# Substitutions in a helical minibinder against a Treponema parvum P-II protein

The target is a P-II family nitrogen regulatory protein from Treponema parvum. Every structure and binding outcome here comes from computation, not measurement.

Target sequence: MPDTGDEKIKLRRLEIICSQSIAEDMLEGFKYKKIKCYTQFPSVMGSGYSVPKLGDSIWPQLNTMFIVYCTKDDAKKIRELITDLRKQYVGEGLACYVSKAKEW

Starting binder: QSEDDREADALAEIAIEAHERFLEAYYELARLERAGEDTSEAAERFYRAHAEFVGARQAALEYGRAKSKRIYRRLRRIFKERSEELVRKLQ

Here is the predicted structure of the unmutated complex.
Amino acid sequence: MPDTGDEKIKLRRLEIICSQSIAEDMLEGFKYKKIKCYTQFPSVMGSGYSVPKLGDSIWPQLNTMFIVYCTKDDAKKIRELITDLRKQYVGEGLACYVSKAKEW
Amino acid sequence: QSEDDREADALAEIAIEAHERFLEAYYELARLERAGEDTSEAAERFYRAHAEFVGARQAALEYGRAKSKRIYRRLRRIFKERSEELVRKLQ
Repeated sequence: MPDTGDEKIKLRRLEIICSQSIAEDMLEGFKYKKIKCYTQFPSVMGSGYSVPKLGDSIWPQLNTMFIVYCTKDDAKKIRELITDLRKQYVGEGLACYVSKAKEW
Repeated sequence: QSEDDREADALAEIAIEAHERFLEAYYELARLERAGEDTSEAAERFYRAHAEFVGARQAALEYGRAKSKRIYRRLRRIFKERSEELVRKLQ
């Protein structure tokens, strides 16, 4: 690990929310791009992503959420993966939010 | 061709037919939105078609996991190839 303050405080937090059908391809992509550290929430329901359907009735769609803390370089690899998956899974929900993070 | 292959292919075909209907519903909804027309019925059709597609794809993959690594990989390959074909068809 480089001993620079910029690299130690320049972690990224990626929040990825996708349909369960995409999740398996996401995991394969993580393996291929050597993304080793992530947390997966395999069954979540919600209306916080790009195409929610939560009128007065319960929307039974289940999603998977991934949380990844990584370097800027790994975040770029994940962006490439997400871009490719969006081209493949047209019309399906795949949200990604990026923020800065600092490990304590 | 084994009986497992035939059953997997039958489940895959159901999912692929649902995938095409889902994509058609998606593009119809988008067309109506761009035209400024009422989207209420098309949105409902889109969400229903999405649920049918996701359910059928999941059922096929669960069948494959229960049968063998080979059947599972067969199904994933079919879905990847057919997804690419459908996307190219509708571009």

The binder has 91 residues and three helices. Its Phe22, Leu23, Tyr26 and Val87 cover the target loop from Val90 to Glu92, and its Tyr47 meets target Trp59. Binder Arg57 reaches target Ser21, Tyr89 and Glu92, while Arg65, Tyr72 and Arg76 face an acidic target helix bearing Glu24, Asp25 and Glu28.

Each variant is compared with the template, the best design so far. Substituted residues always belong to the binder.

## 1. Positions 47 and 57

Tryptophan goes in place of Tyr47, which rests against target Trp59, and histidine in place of Arg57, which forms a salt bridge with target Glu92 and a hydrogen bond with Ser21. The variant underperforms badly in silico, and no reliable complex emerges. Histidine probably lacks the reach and charge for that bridge, though the bulkier tryptophan may share the blame.

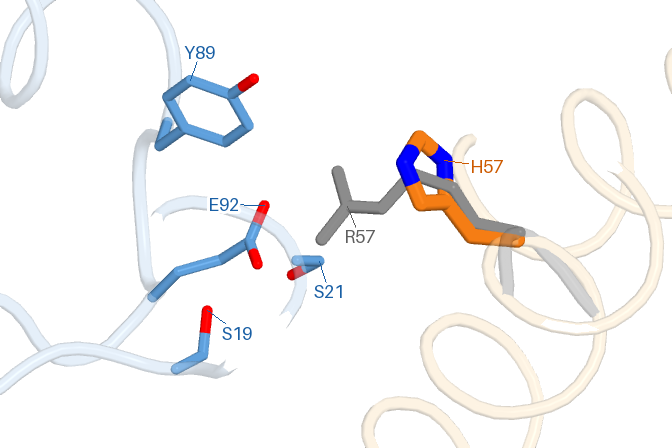
Histidine in place of Arg57, overlaid on the earlier design's pose near target Ser21, Tyr89 and Glu92, with the old side chain gray, the new one orange and target residues blue. The close-ups each come from a single predicted structure, whose polar contacts are dashed; the text goes by what most predictions agree on, which may be fewer bonds.

## 2. Positions 46 and 53

Helix 2 takes tyrosine in place of Phe46 and leucine in place of Phe53, which graze target Gly91 and Glu92, respectively. This variant outperforms the template in silico and replaces it. Tyr46 lies against target Val51 and hydrogen-bonds to the Gly91 backbone, while Leu53 stays marginal. Binder His50 also engages target Glu92, and binder Leu29 meets Val51. The added hydroxyl plausibly anchors the loop, although neither substitution is tested alone.

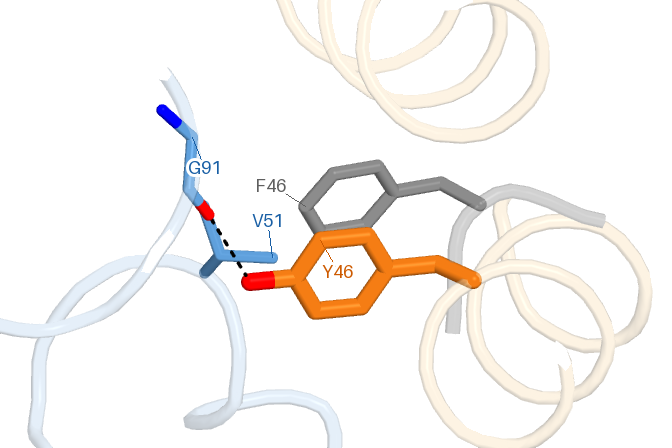
Tyrosine in place of Phe46, with target Val51 and Gly91.

## 3. Positions 72 and 84

Lysine goes in place of Tyr72 and leucine in place of Glu84, neither of which holds a steady target contact in the current template. The pair outperforms in silico and is carried forward. Leu84 settles against target Lys87 and Gln88, Lys72 only brushes target Glu24, and binder Leu29 loses target Val51. Leucine may help by covering the nonpolar stems of those two polar side chains.

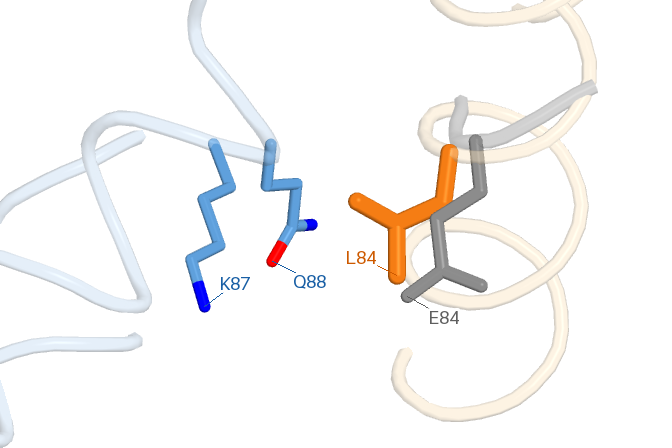
Leucine in place of Glu84, with target Lys87 and Gln88.

## 4. Positions 22 and 58

This variant has histidine in place of Phe22, which covers target Gly91 and Glu92, and leucine in place of Gln58, which has no regular partner. It performs on a par with the template in silico and is not kept. His22 retains both contacts and hydrogen-bonds to the Gly91 backbone. Leu58 meets target Gln20 and Ser21, while binder Arg65 loses its bridge to target Glu24. Gains and losses may cancel.

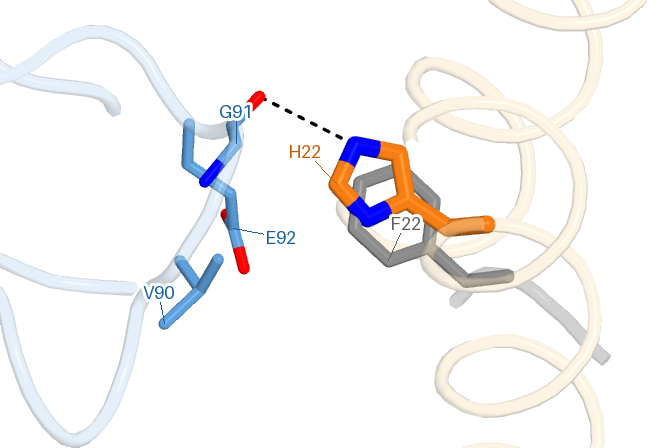
Histidine in place of Phe22, with target Val90, Gly91 and Glu92.

## 5. Positions 22 and 47

Glutamate goes in place of Phe22, over target Gly91 and Glu92, and serine in place of Tyr47, now without a stable contact. In silico the variant underperforms by a wide margin and finds no dependable binding orientation. Removing two rings and putting a negative charge beside Glu92 could both contribute.

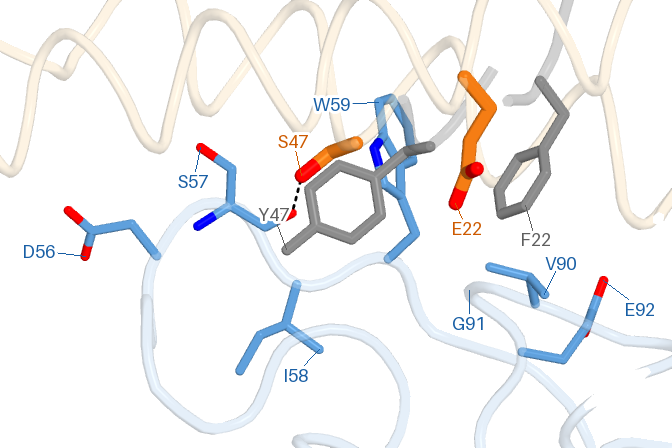
Serine in place of Tyr47 and glutamate in place of Phe22, with target Trp59, Gly91 and Glu92.

## 6. Positions 61 and 76

Glutamate goes in place of both Leu61, which skims target Glu24, and Arg76, which contacts the Glu24 backbone, Asp25 and Glu28. The result underperforms severely in silico, leaving the docking uncertain. Repulsion is the likely cause, since two new carboxylates would face an acidic helix and the salt bridge to Asp25 is removed.

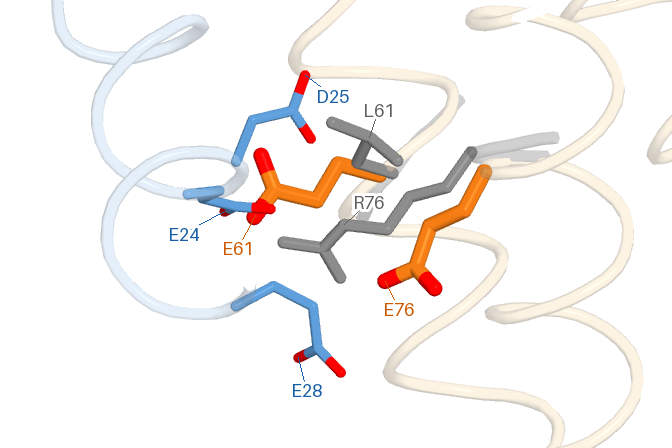
Glutamates in place of Arg76 and Leu61, overlaid on the earlier design's pose near target Glu24, Asp25 and Glu28.

## 7. Positions 57 and 84

Lysine goes in place of Arg57, the partner of target Ser21, Tyr89 and Glu92, and valine in place of Leu84, which touches target Lys87 and Gln88. The variant underperforms heavily in silico. Lys57 hydrogen-bonds to Tyr89 and the Ser21 backbone but no longer bridges to Glu92, and Val84 falls out of contact. New contacts from binder Tyr46, Tyr47 and His50 do not compensate. Arginine's broad, charged tip may matter more than charge alone, though the shorter valine confounds the comparison.

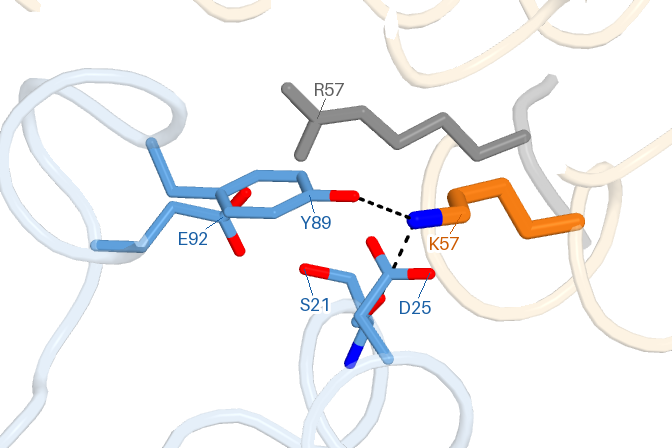
Lysine in place of Arg57, with target Ser21, Tyr89 and Glu92.

## 8. Positions 79 and 80

Helix 3 receives tyrosine in place of Phe79, which grazes target Gln88, and phenylalanine in place of Lys80, which lies against it. This pair sharply underperforms in silico. Phe80 still meets Gln88, and Tyr79 lightly touches it and Tyr89. Binder Ser83 gains a hydrogen bond to Gln88, while binder Leu84 loses target Lys87. These small shifts do not explain so large a drop.

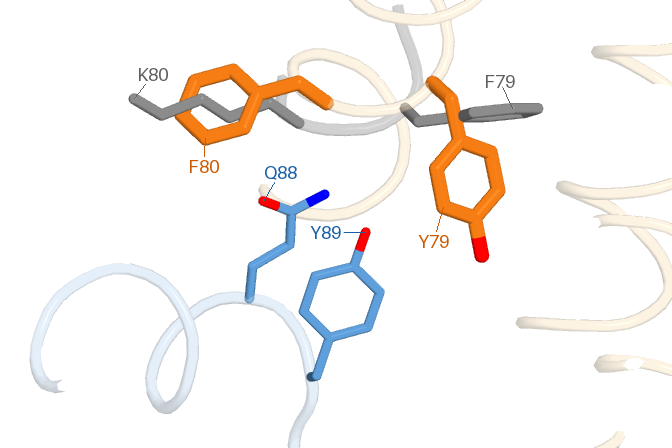
Phenylalanine in place of Lys80 and tyrosine in place of Phe79, with target Gln88 and Tyr89.

## 9. Positions 22 and 72

Serine goes in place of Phe22, the cover for target Gly91 and Glu92, and phenylalanine in place of Lys72, at the edge of target Glu24. The variant underperforms in silico. Ser22 has no lasting contact, and Phe72 remains peripheral. Binder Tyr27 reaches target Val90, but binder His50 loses its hydrogen bond to Glu92 and Arg57 sits less closely against target Ser21. A ring at position 22 probably helps seat the loop.

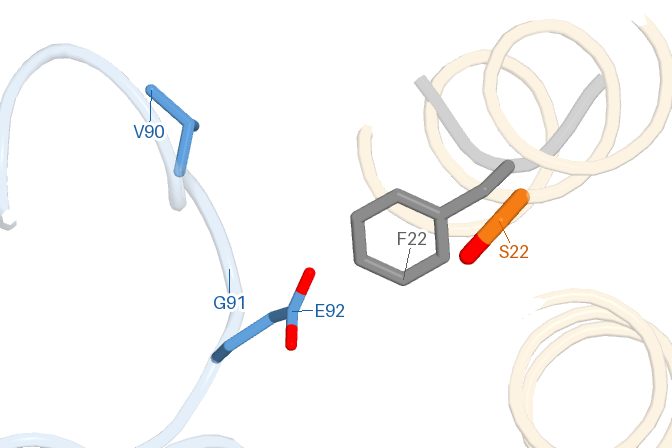
Serine in place of Phe22, with target Val90, Gly91 and Glu92.

## 10. Positions 26 and 47

Methionine goes in place of Tyr26, which contacts target Val90 and Gly91, and phenylalanine in place of the unengaged Tyr47. In silico, the combination underperforms. Met26 keeps both contacts, Phe47 meets target Trp59 and Pro60, and binder Glu33 reaches target Val51, but binder Leu23 loses Val90. Flexible methionine may support this nonpolar cluster less well than a ring.

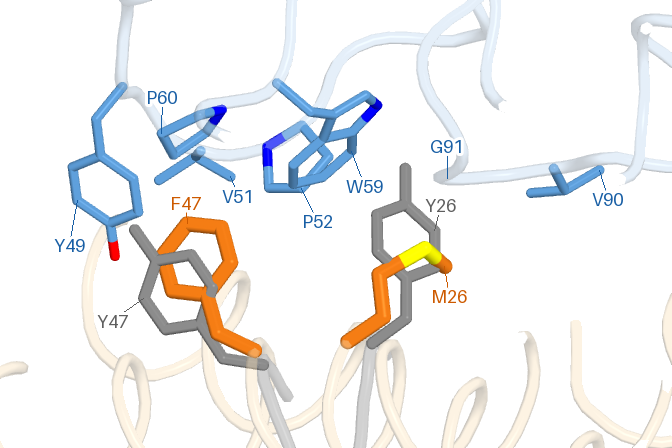
Phenylalanine in place of Tyr47 and methionine in place of Tyr26, with target Trp59, Pro60, Val90 and Gly91.

## 11. Position 33

The only substitution is glutamine in place of Glu33, which brushes target Leu54. Performance in silico is essentially unchanged, and the template stays. Gln33 skims the target from Val51 to Leu54, apparently too loosely for the charge to matter.

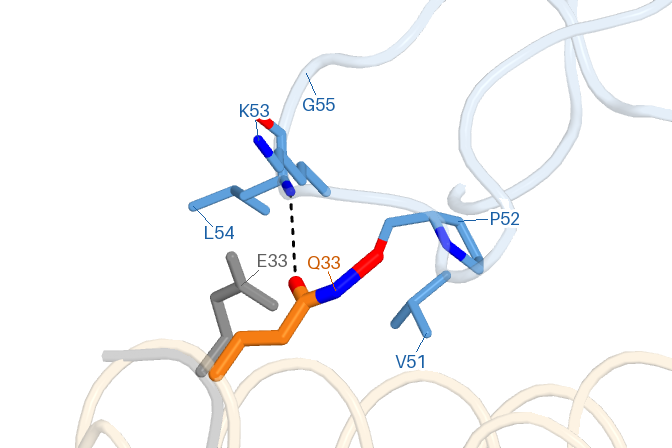
Glutamine in place of Glu33, with target Val51 through Gly55.

## 12. Positions 23 and 46

Phenylalanine goes in place of both Leu23, which touches target Val90, and Tyr46, which meets target Val51 and hydrogen-bonds to the Gly91 backbone. The variant underperforms drastically in silico, with no trustworthy arrangement of the complex. Losing the hydroxyl removes that bond, and the larger residue at 23 may crowd Val90.

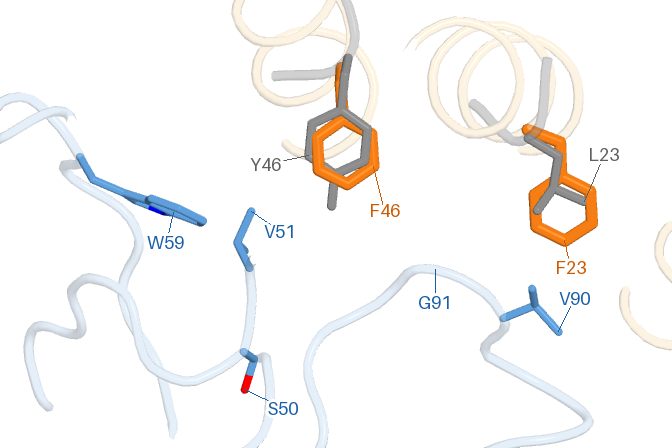
Phenylalanines in place of Tyr46 and Leu23, with target Val51, Val90 and Gly91.

## 13. Position 58

Leucine in place of Gln58, which lacks a steady partner, now appears alone. It outperforms in silico and joins the template. Leu58 again lies against target Gln20 and Ser21, and the added packing seems to outweigh the lost bridge from binder Arg65 to target Glu24. By comparison, His22 probably offset this benefit in variant 4, despite its hydrogen bond.

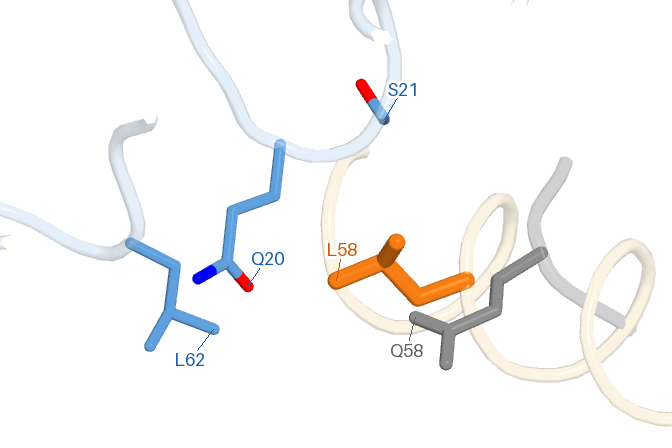
Leucine in place of Gln58, with target Gln20, Ser21 and Leu62.

## 14. Positions 80 and 84

Phenylalanine goes in place of Lys80 and isoleucine in place of Leu84, both neighbors of target Gln88. The variant roughly matches the template in silico and is set aside. Phe80 preserves its contact, while Ile84 only grazes target Lys87 and Gln88. Phe80 thus seems tolerable here, and may not alone explain variant 8.

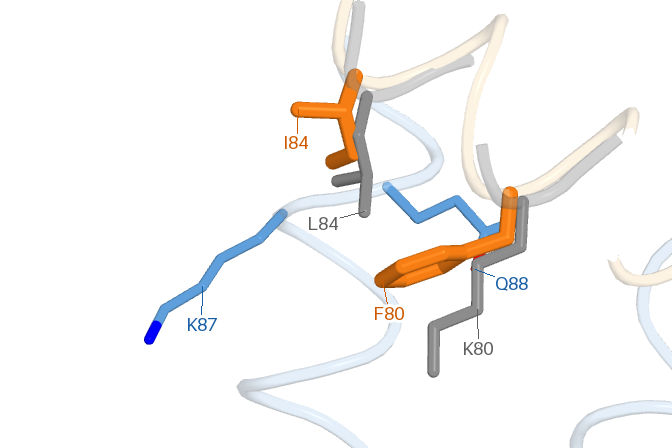
Isoleucine in place of Leu84 and phenylalanine in place of Lys80, with target Lys87 and Gln88.

## 15. Positions 61 and 89

Glutamine goes in place of Leu61, now lightly touching target Ser21, and arginine in place of Lys89, which has no consistent contact. The pair outperforms in silico and becomes the template. Binder Gln61 hydrogen-bonds to the Ser21 backbone and rests against target Glu24, while Arg89 remains unengaged. The neutral amide is the likelier contributor, offering a hydrogen bond without adding negative charge.

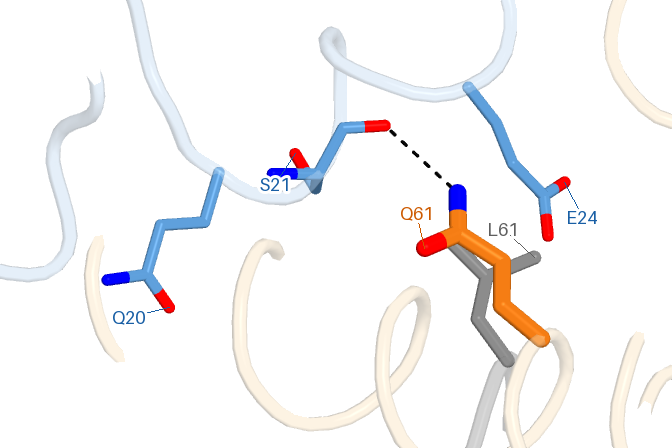
Glutamine in place of Leu61, with target Gln20, Ser21 and Glu24.

## 16. Positions 51 and 79

Glutamate goes in place of Ala51, which sits against target Trp59, and tyrosine in place of Phe79, at the fringe of target Gln88. In silico the variant is level with the template and is not adopted. Glu51 gives up Trp59 and brushes target Gln61, while Tyr79 stays marginal. Binder Ser83 gains a hydrogen bond to Gln88 as Lys80 loses contact with it, possibly an even trade.

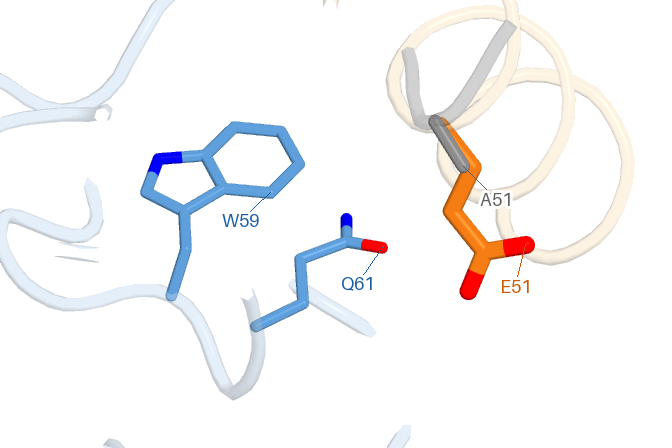
Glutamate in place of Ala51, with target Trp59 and Gln61.

## The resulting design

Variant 15 is the best overall, carrying Tyr46, Leu53, Leu58, Gln61, Lys72, Leu84 and Arg89. It far outperforms the starting design in silico, and its interface is predicted with confidence.

Final binder: QSEDDREADALAEIAIEAHERFLEAYYELARLERAGEDTSEAAERYYRAHAELVGARLAAQEYGRAKSKRIKRRLRRIFKERSLELVRRLQ

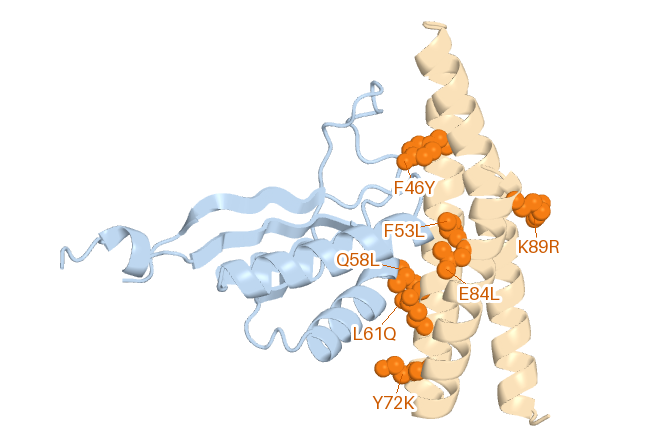
The whole final complex, with the target pale blue, the binder pale orange and side chains that differ from the start as orange spheres.

## What the target wants

Most substitutions came in pairs, so individual preferences are largely inferred. At the target's Val90 to Glu92 loop, the predictions favor rings at binder positions 22 and 26, and aliphatic Leu23 and Val87. They also favor Tyr46 for its bond to the Gly91 backbone, with His50 and Arg57 engaging Glu92.

Around target Gln20, Ser21 and Glu24, they favor nonpolar Leu58, the only gain shown by a single substitution, and a neutral hydrogen-bonding residue at 61. Positive Arg76 suits target Asp25 and Glu28, and Leu84 suits target Lys87 and Gln88. Binder Arg48, Ala51 and Val54 add packing against target Trp59 and Leu62.

The predictions argue against acidic side chains facing the acidic helix or Glu92, a small residue at 22, replacing Arg57, and pairing Tyr79 with Phe80. Extra contacts alone do not ensure better predicted binding, especially when those around the Val90 to Glu92 loop are lost.